Researcher: The target is thioredoxin from Ligilactobacillus: MAVNLTAKNFETETQDGLVMVDFWADWCQPCKMLNPILEQLEDEFGNQIKFAKVDVEKQMELAEKFGIQNIPAQILFIDGQAKEKVTGYKPKAQFEKYLTKKIADYQAED

The starting antibody Fv, numbered sequentially along each chain, is: VH: QVQLQQSGAELVKPGASVKLSCKASGYDFTLYAMYWVKQRPGQGLEWIGEIFPESGFTNFNEKFKSKATLTVDKSSSTAYMQLSSLTSEDSAVYYCTRDDIPDYWGQGTLVTVSA VL: DIQMTQSPASLSVSVGETVTITCRASENIYNELAWYQQKQGKSPQLLVYAASKLADGVPSRFSGSGSGTQYSLKINSLQSEDFGSYYCQHAFTLPYTFGGGTKLEIK

Folding the sequences together gives this model.
Amino acid sequence: MAVNLTAKNFETETQDGLVMVDFWADWCQPCKMLNPILEQLEDEFGNQIKFAKVDVEKQMELAEKFGIQNIPAQILFIDGQAKEKVTGYKPKAQFEKYLTKKIADYQAED
Amino acid sequence: QVQLQQSGAELVKPGASVKLSCKASGYDFTLYAMYWVKQRPGQGLEWIGEIFPESGFTNFNEKFKSKATLTVDKSSSTAYMQLSSLTSEDSAVYYCTRDDIPDYWGQGTLVTVSA
Amino acid sequence: DIQMTQSPASLSVSVGETVTITCRASENIYNELAWYQQKQGKSPQLLVYAASKLADGVPSRFSGSGSGTQYSLKINSLQSEDFGSYYCQHAFTLPYTFGGGTKLEIK
């Protein structure tokens, strides 16, 4: 289950390791279409990557802090730092290749 | 201020290759994807593909997959597009753009393929 | 690939008139649609994203609308600086195709 982020828990939940943060809203149909993909990715990678979510309607300050004006958007955090933003609807295969590479890179450098 | 500074115009012969550059400044180069766009007179705009500088991951319009190669140099914050096996159909202005909000565009590079 | 059919291809109008440009997608793009303006000799510039949201600094006389497969850009009370070319682009599934463009000429 992806962690719900708020202004209060954001730093604690993202400060260590690989954290993939999904920025979403109820009115965003492509966000809803991504949900099953993100759940499958969590099943596949959840032991190596933390999955988290930000409801941009409830957490407008977090969305503004990271320049999120168009959703869906995901940011990969590595040890508390925003490293790469992905915007728009992307297929599962792109996320799989991307996350596999980042896990390998993180293990080699960390 | 954010800038995408593209390399100068190219005049090349059919069958050759050309490598275009797009140097980014004023933002975190590795955080955002870079798109490339082709514009021929009378043909409008065509999306070529994208590169994610942190990972090096790319996606292409299938039309351009065998024509264009996208790379980055993270240390110089520069994206590159190599166009191979040039024909007259490749004569165009090529833009790099960071496609997010706000958008930023390079000034364009004119490539002319002259038989 | 999702095809974007943009109309009209060109339009000649007077300052102060209202203009509507349309863009039809070959399948649902779920409001993942942008409008760009390109003035002669310049790079494109974003006007509208997410079908209806104005980019920062874009005058309120511009508006985007639509859903599903049908989208429109409207320019109320046209100004002389609005001439140029306009393009729609979807941002749903790869590749992110553009419409064929609309050249707006001030009569």

Modeller: All structures and binding outcomes here come from prediction, not measurement.

Researcher: The first step is heavy Y32→D with heavy I101→T. True or false: this variant and the starting design bind about equally?

Modeller: False; it is predicted to bind far worse. In CDR-H1, D32 trades the tyrosine's packing on target K85 for a salt bridge. In CDR-H3, the smaller T101 keeps target Q69 but loses N70. The new charge pair apparently cannot repay the lost packing.

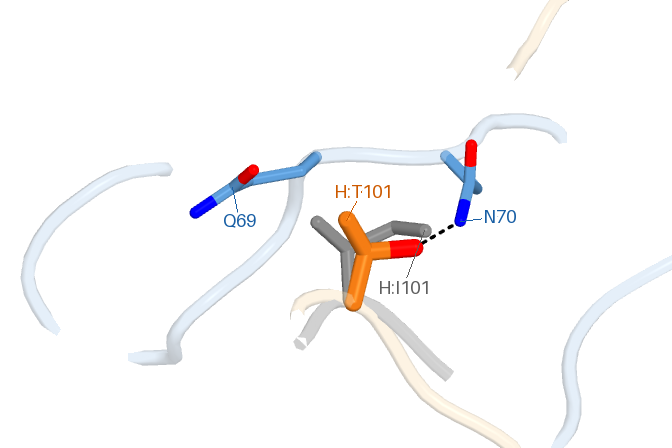
Heavy I101→T beside target Q69 and N70, with the old side chain gray, the new one orange and target residues blue. In every panel, a dashed line is a polar contact in that particular model; the text counts only contacts that most of the models share.

Researcher: What do heavy S55→R and heavy D100→S do to binding strength?

Modeller: Predicted strength falls sharply, and the variant has no reliable pose. S55 in CDR-H2 only grazed target E84, Y98 and K101, while D100 formed a salt bridge with target K85. Losing that bridge or bringing arginine near a lysine could each hurt.

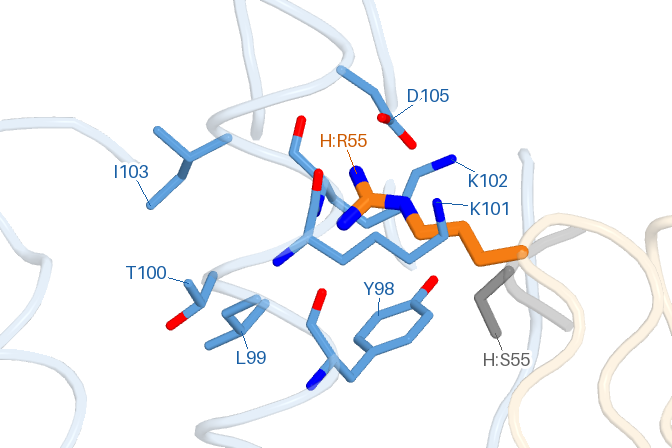
Heavy S55→R, overlaid on the earlier design's pose, near target Y98, K101 and K102.

Researcher: Does heavy L31→R with heavy F52→E improve affinity?

Modeller: No, predicted affinity drops steeply, and the placement becomes uncertain. L31 lay along the target strand from A82 to K85, with a backbone hydrogen bond to K85, and F52 rested on target E84 and V86. Both hydrophobic side chains become charged, probably a poor match for these packing sites.

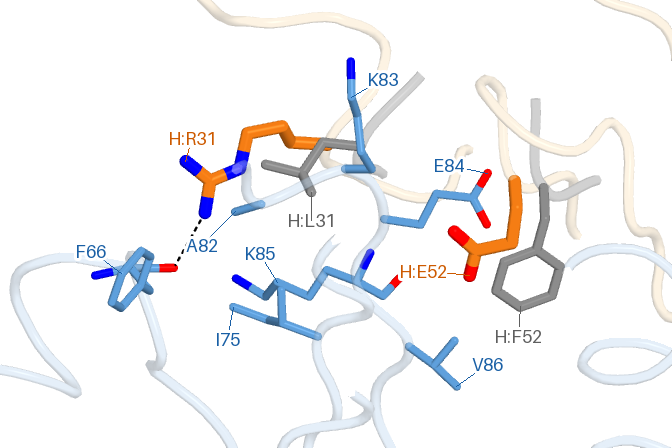
Heavy L31→R and F52→E by target A82 through V86.

Researcher: After light E32→Q, how does the binder compare with the best design so far?

Modeller: It is predicted to bind better, so Q32 is kept. This CDR-L1 residue sits against target P30 before and after, and heavy S55 gains a backbone hydrogen bond to target K101. Proline offers no charge partner, so a neutral amide may be easier to bury there.

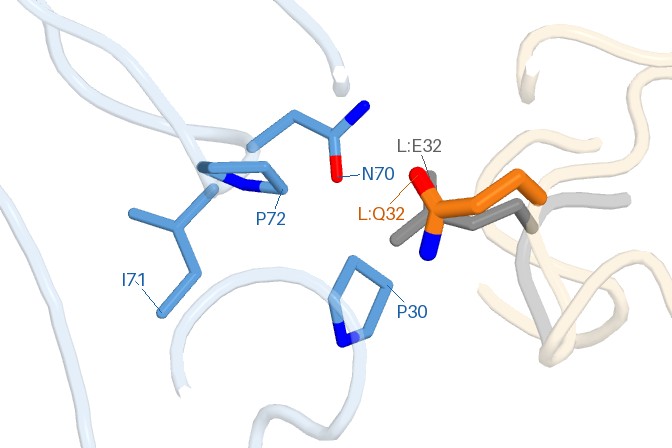
Light E32→Q near target P30, N70, I71 and P72.

Researcher: Would heavy L31→H, F57→Y and I101→V be a gain or a loss?

Modeller: A large predicted loss, with no trustworthy pose. L31 held the target strand, F57 lay on target K97 and Y98, and I101 met target Q69. More polar or smaller replacements may weaken these contacts, but their effects cannot be separated.

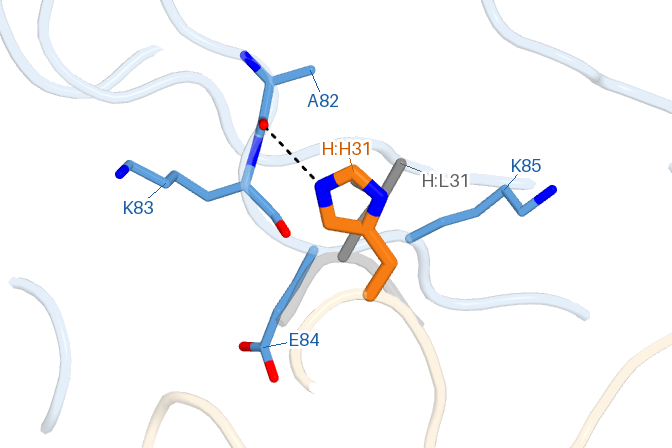
Heavy L31→H beside target A82 through K85.

Researcher: Heavy T30→S, light Y30→N and light K53→V leave binding about equal. True or false?

Modeller: True, as modelled, and the best design so far stays. Heavy 30 remains peripheral, and light 53 loses only a faint contact. Light N30 keeps target M33 but gives up Q29 and P30, suggesting the ring is dispensable in this combination.

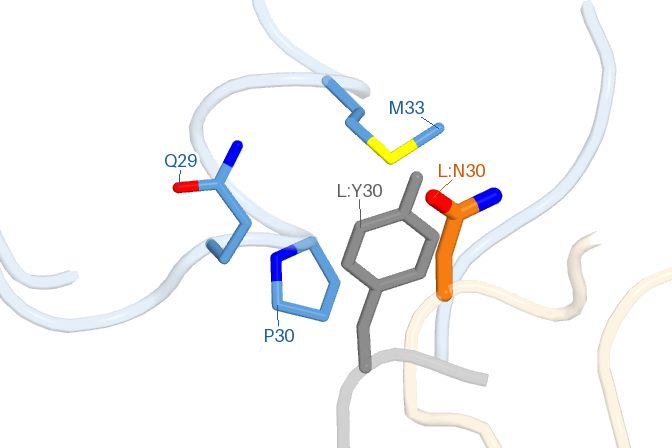
Light Y30→N by target Q29, P30 and M33.

Researcher: What is the impact of heavy L31→W, heavy Y32→W and light Y30→F?

Modeller: Predicted binding weakens greatly. All three keep their partners, and W31 also reaches target I75, although light Y49 leaves target N70. The contacts explain little here; two adjacent tryptophans may be too bulky.

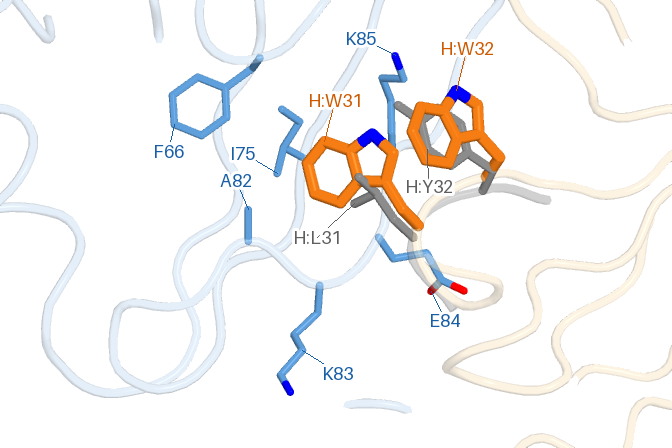
Heavy L31→W and Y32→W near target I75 and A82 through K85.

Researcher: Does affinity rise with heavy F57→K, light Y30→I and light F92→Y?

Modeller: No, it is expected to fall sharply, and no dependable pose emerges. Lysine at heavy 57 would face target K97, perhaps repelling it. The light substitutions alter the two rings around target M33, one of which, F92 in CDR-L3, also covered target Y89.

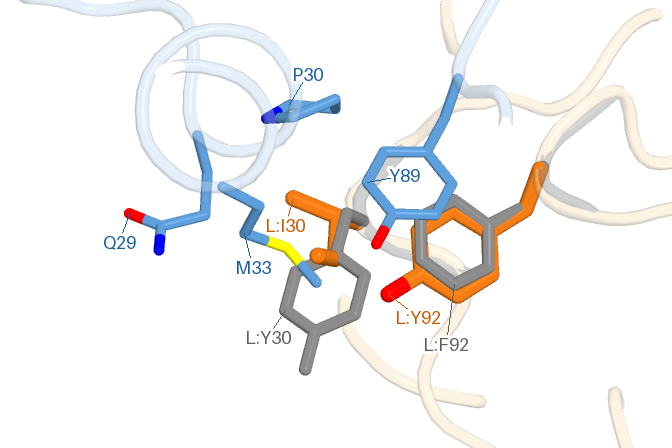
Light Y30→I and F92→Y, overlaid on the earlier design's pose, by target Q29, P30, M33 and Y89.

Researcher: How does the binder compare following heavy E54→D and light L94→E?

Modeller: It binds better in the prediction, and both carry forward. Heavy D54 keeps its backbone hydrogen bond to target E84 and, despite nearing that like charge, bridges to target K102. Light 94 exchanges packing on target Q94 for a salt bridge with K90. Pairing acids with these lysines plausibly helps, though neither substitution is tested alone.

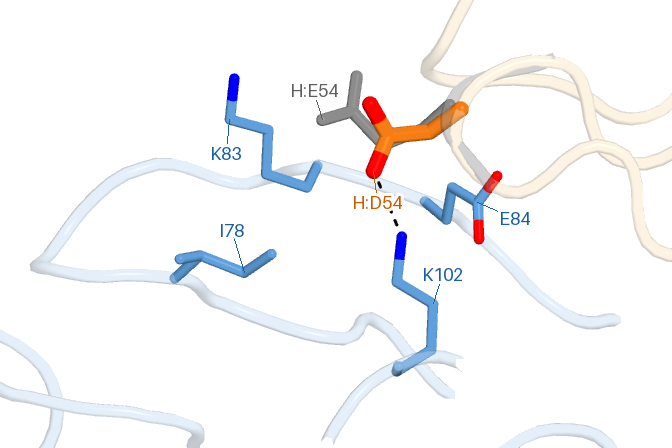
Heavy E54→D near target K83, E84 and K102.

Researcher: Is heavy L31→F alone a gain or a loss?

Modeller: Neither, by prediction, so leucine stays. The ring adds target I75, K83 and K85 to leucine's packing on A82 and E84, and the backbone bond persists. Losses elsewhere, including the hydrogen bond from heavy D99 to target T87, may offset that.

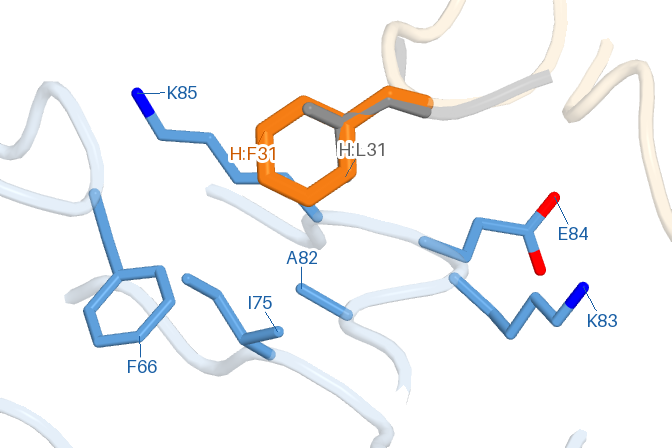
Heavy L31→F by target I75 and A82 through K85.

Researcher: True or false: heavy F52→Y, heavy D100→S and light Y96→W match the best design so far?

Modeller: False; predicted binding is worse. Y52 retains target V86 but loses E84 and Y98. S100 swaps the salt bridge to target K85 for a hydrogen bond to T87, and W96 loses tyrosine's hydrogen bond to target K90. Weaker engagement of both lysines may contribute.

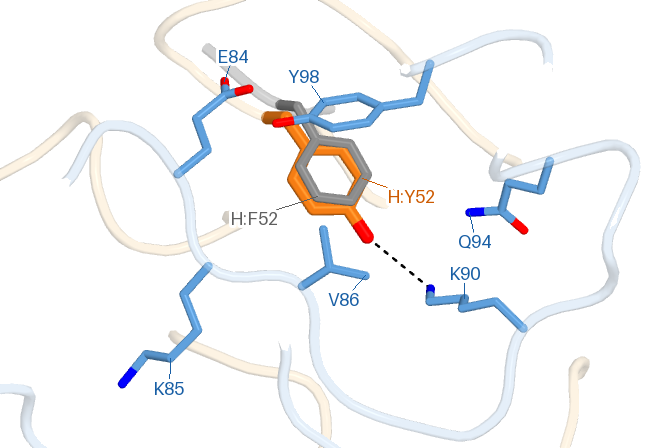
Heavy F52→Y near target E84, V86 and Y98.

Researcher: How do heavy L31→R, S55→N and D99→R affect binding?

Modeller: Computed strength decreases greatly. R31 keeps its backbone bond but stops packing on target E84. N55 lies against target K101 and K102 without serine's backbone bonds, and R99 loses target T87. Added positive charge probably suits this lysine-rich face poorly.

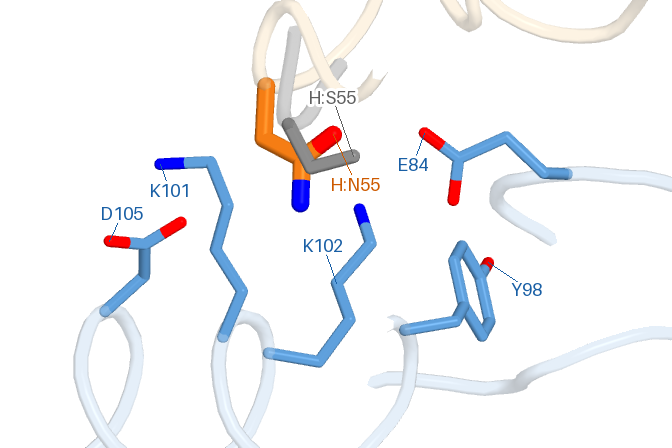
Heavy S55→N by target E84, K101 and K102.

Researcher: Do heavy L31→F, F57→V and P102→L improve affinity?

Modeller: Yes, predicted affinity improves, and all three are kept. F31 again spreads to target I75. V57 adds target K101 to its contacts with K97 and Y98, while heavy T58 and N59 gain hydrogen bonds to K97. L102 has no lasting target contact, where proline had little. Since F31 alone was neutral, the other substitutions probably matter, perhaps with valine letting CDR-H2 settle against the helix.

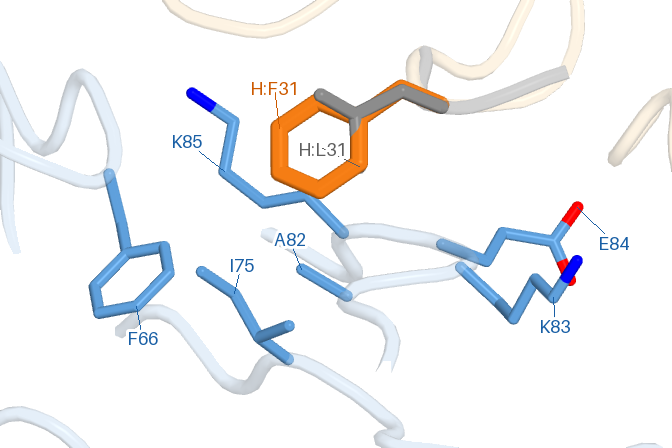
Heavy L31→F beside target I75 and A82 through K85.

Researcher: With heavy T30→Y, heavy D100→T and light Q32→Y, how does binding compare?

Modeller: It is modelled as worse. Heavy 30 stays marginal. Light Y32 keeps target P30, adds P72 and hydrogen-bonds to the I71 backbone, but heavy T100 forfeits the salt bridge to target K85. Packing on target Q69 and M33 also slips, and these losses seem to dominate.

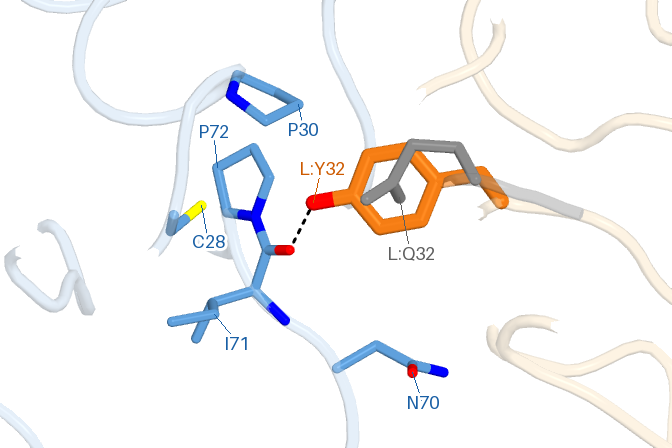
Light Q32→Y near target P30, I71 and P72.

Researcher: Heavy F31→L, heavy Y32→F and light K53→G: gain or loss?

Modeller: A predicted loss. L31 packs only on target A82 and E84, and F32 scarcely reaches K85, where tyrosine packed. Light 53 loses a fleeting touch on target Q69. Thinner coverage of the strand is a likely cause.

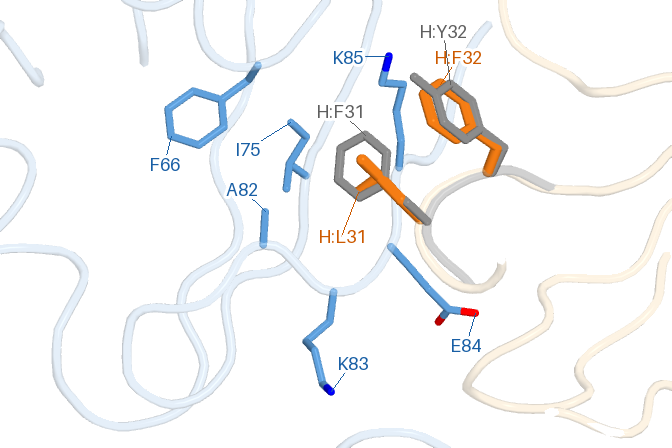
Heavy F31→L and Y32→F by target I75 and A82 through K85.

Researcher: Heavy F31→L with light Q32→W binds about as well as the best design so far. True or false?

Modeller: False; it is predicted to be far worse. L31 keeps only its packing on target E84 and its backbone bond. Light W32 leaves target P30 for N70 and G88, and light F92 loses target M33. Tryptophan may unsettle the light chain's seating, though it is not tested alone.

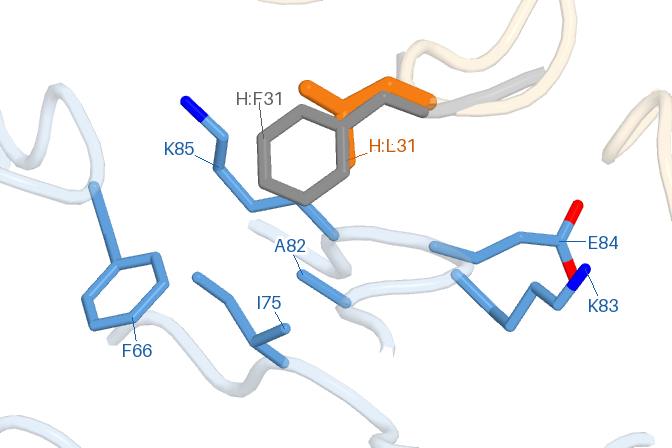
Heavy F31→L near target I75 and A82 through K85.

Researcher: What effect does heavy D99→V have?

Modeller: Predicted strength is essentially unchanged, so aspartate stays. Valine only brushes target T87, suggesting that aspartate's hydrogen bond there contributes little.

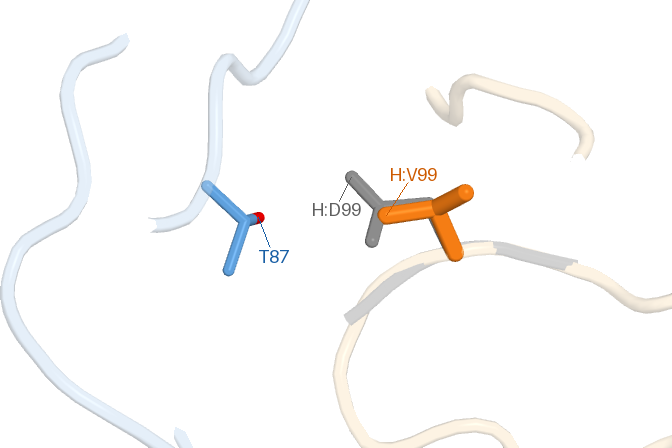
Heavy D99→V beside target T87.

Researcher: Which design is best overall?

Modeller: The one with heavy L31→F, E54→D, F57→V and P102→L, plus light E32→Q and L94→E. It is predicted to bind far better than the start, with a confident interface: VH: QVQLQQSGAELVKPGASVKLSCKASGYDFTFYAMYWVKQRPGQGLEWIGEIFPDSGVTNFNEKFKSKATLTVDKSSSTAYMQLSSLTSEDSAVYYCTRDDILDYWGQGTLVTVSA VL: DIQMTQSPASLSVSVGETVTITCRASENIYNQLAWYQQKQGKSPQLLVYAASKLADGVPSRFSGSGSGTQYSLKINSLQSEDFGSYYCQHAFTEPYTFGGGTKLEIK

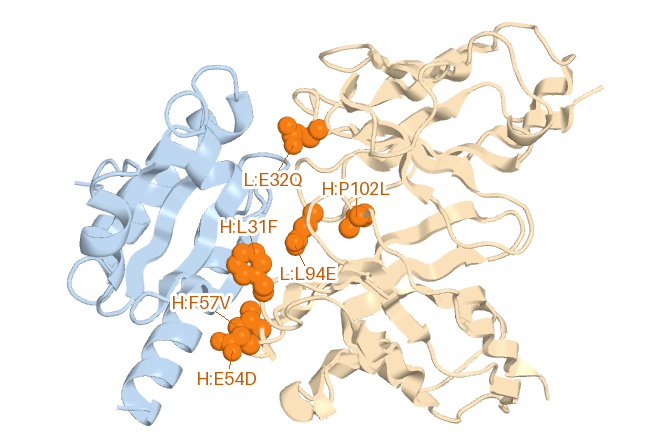
The final complex, with the target pale blue, the binder pale orange and changed side chains as orange spheres.

Researcher: What does this target want from a binder?

Modeller: The predictions favor acids facing its lysines: heavy D100 at K85, heavy D54 at K102, and heavy E50 and light E94 at K90. The target strand from A82 to V86 suits hydrophobic packing from heavy F31, Y32 and F52, with a backbone bond from position 31. Compact heavy V57 and its polar neighbors fit the helix around target K97. Neutral light Q32, the only substitution shown to help alone, suits target P30, while light F92 covers target M33 and Y89.

The predictions discourage new positive charges, tryptophan at heavy 31 and 32 or light 32, and removing heavy D100. Each was tried only alongside other substitutions, so these warnings remain inferences.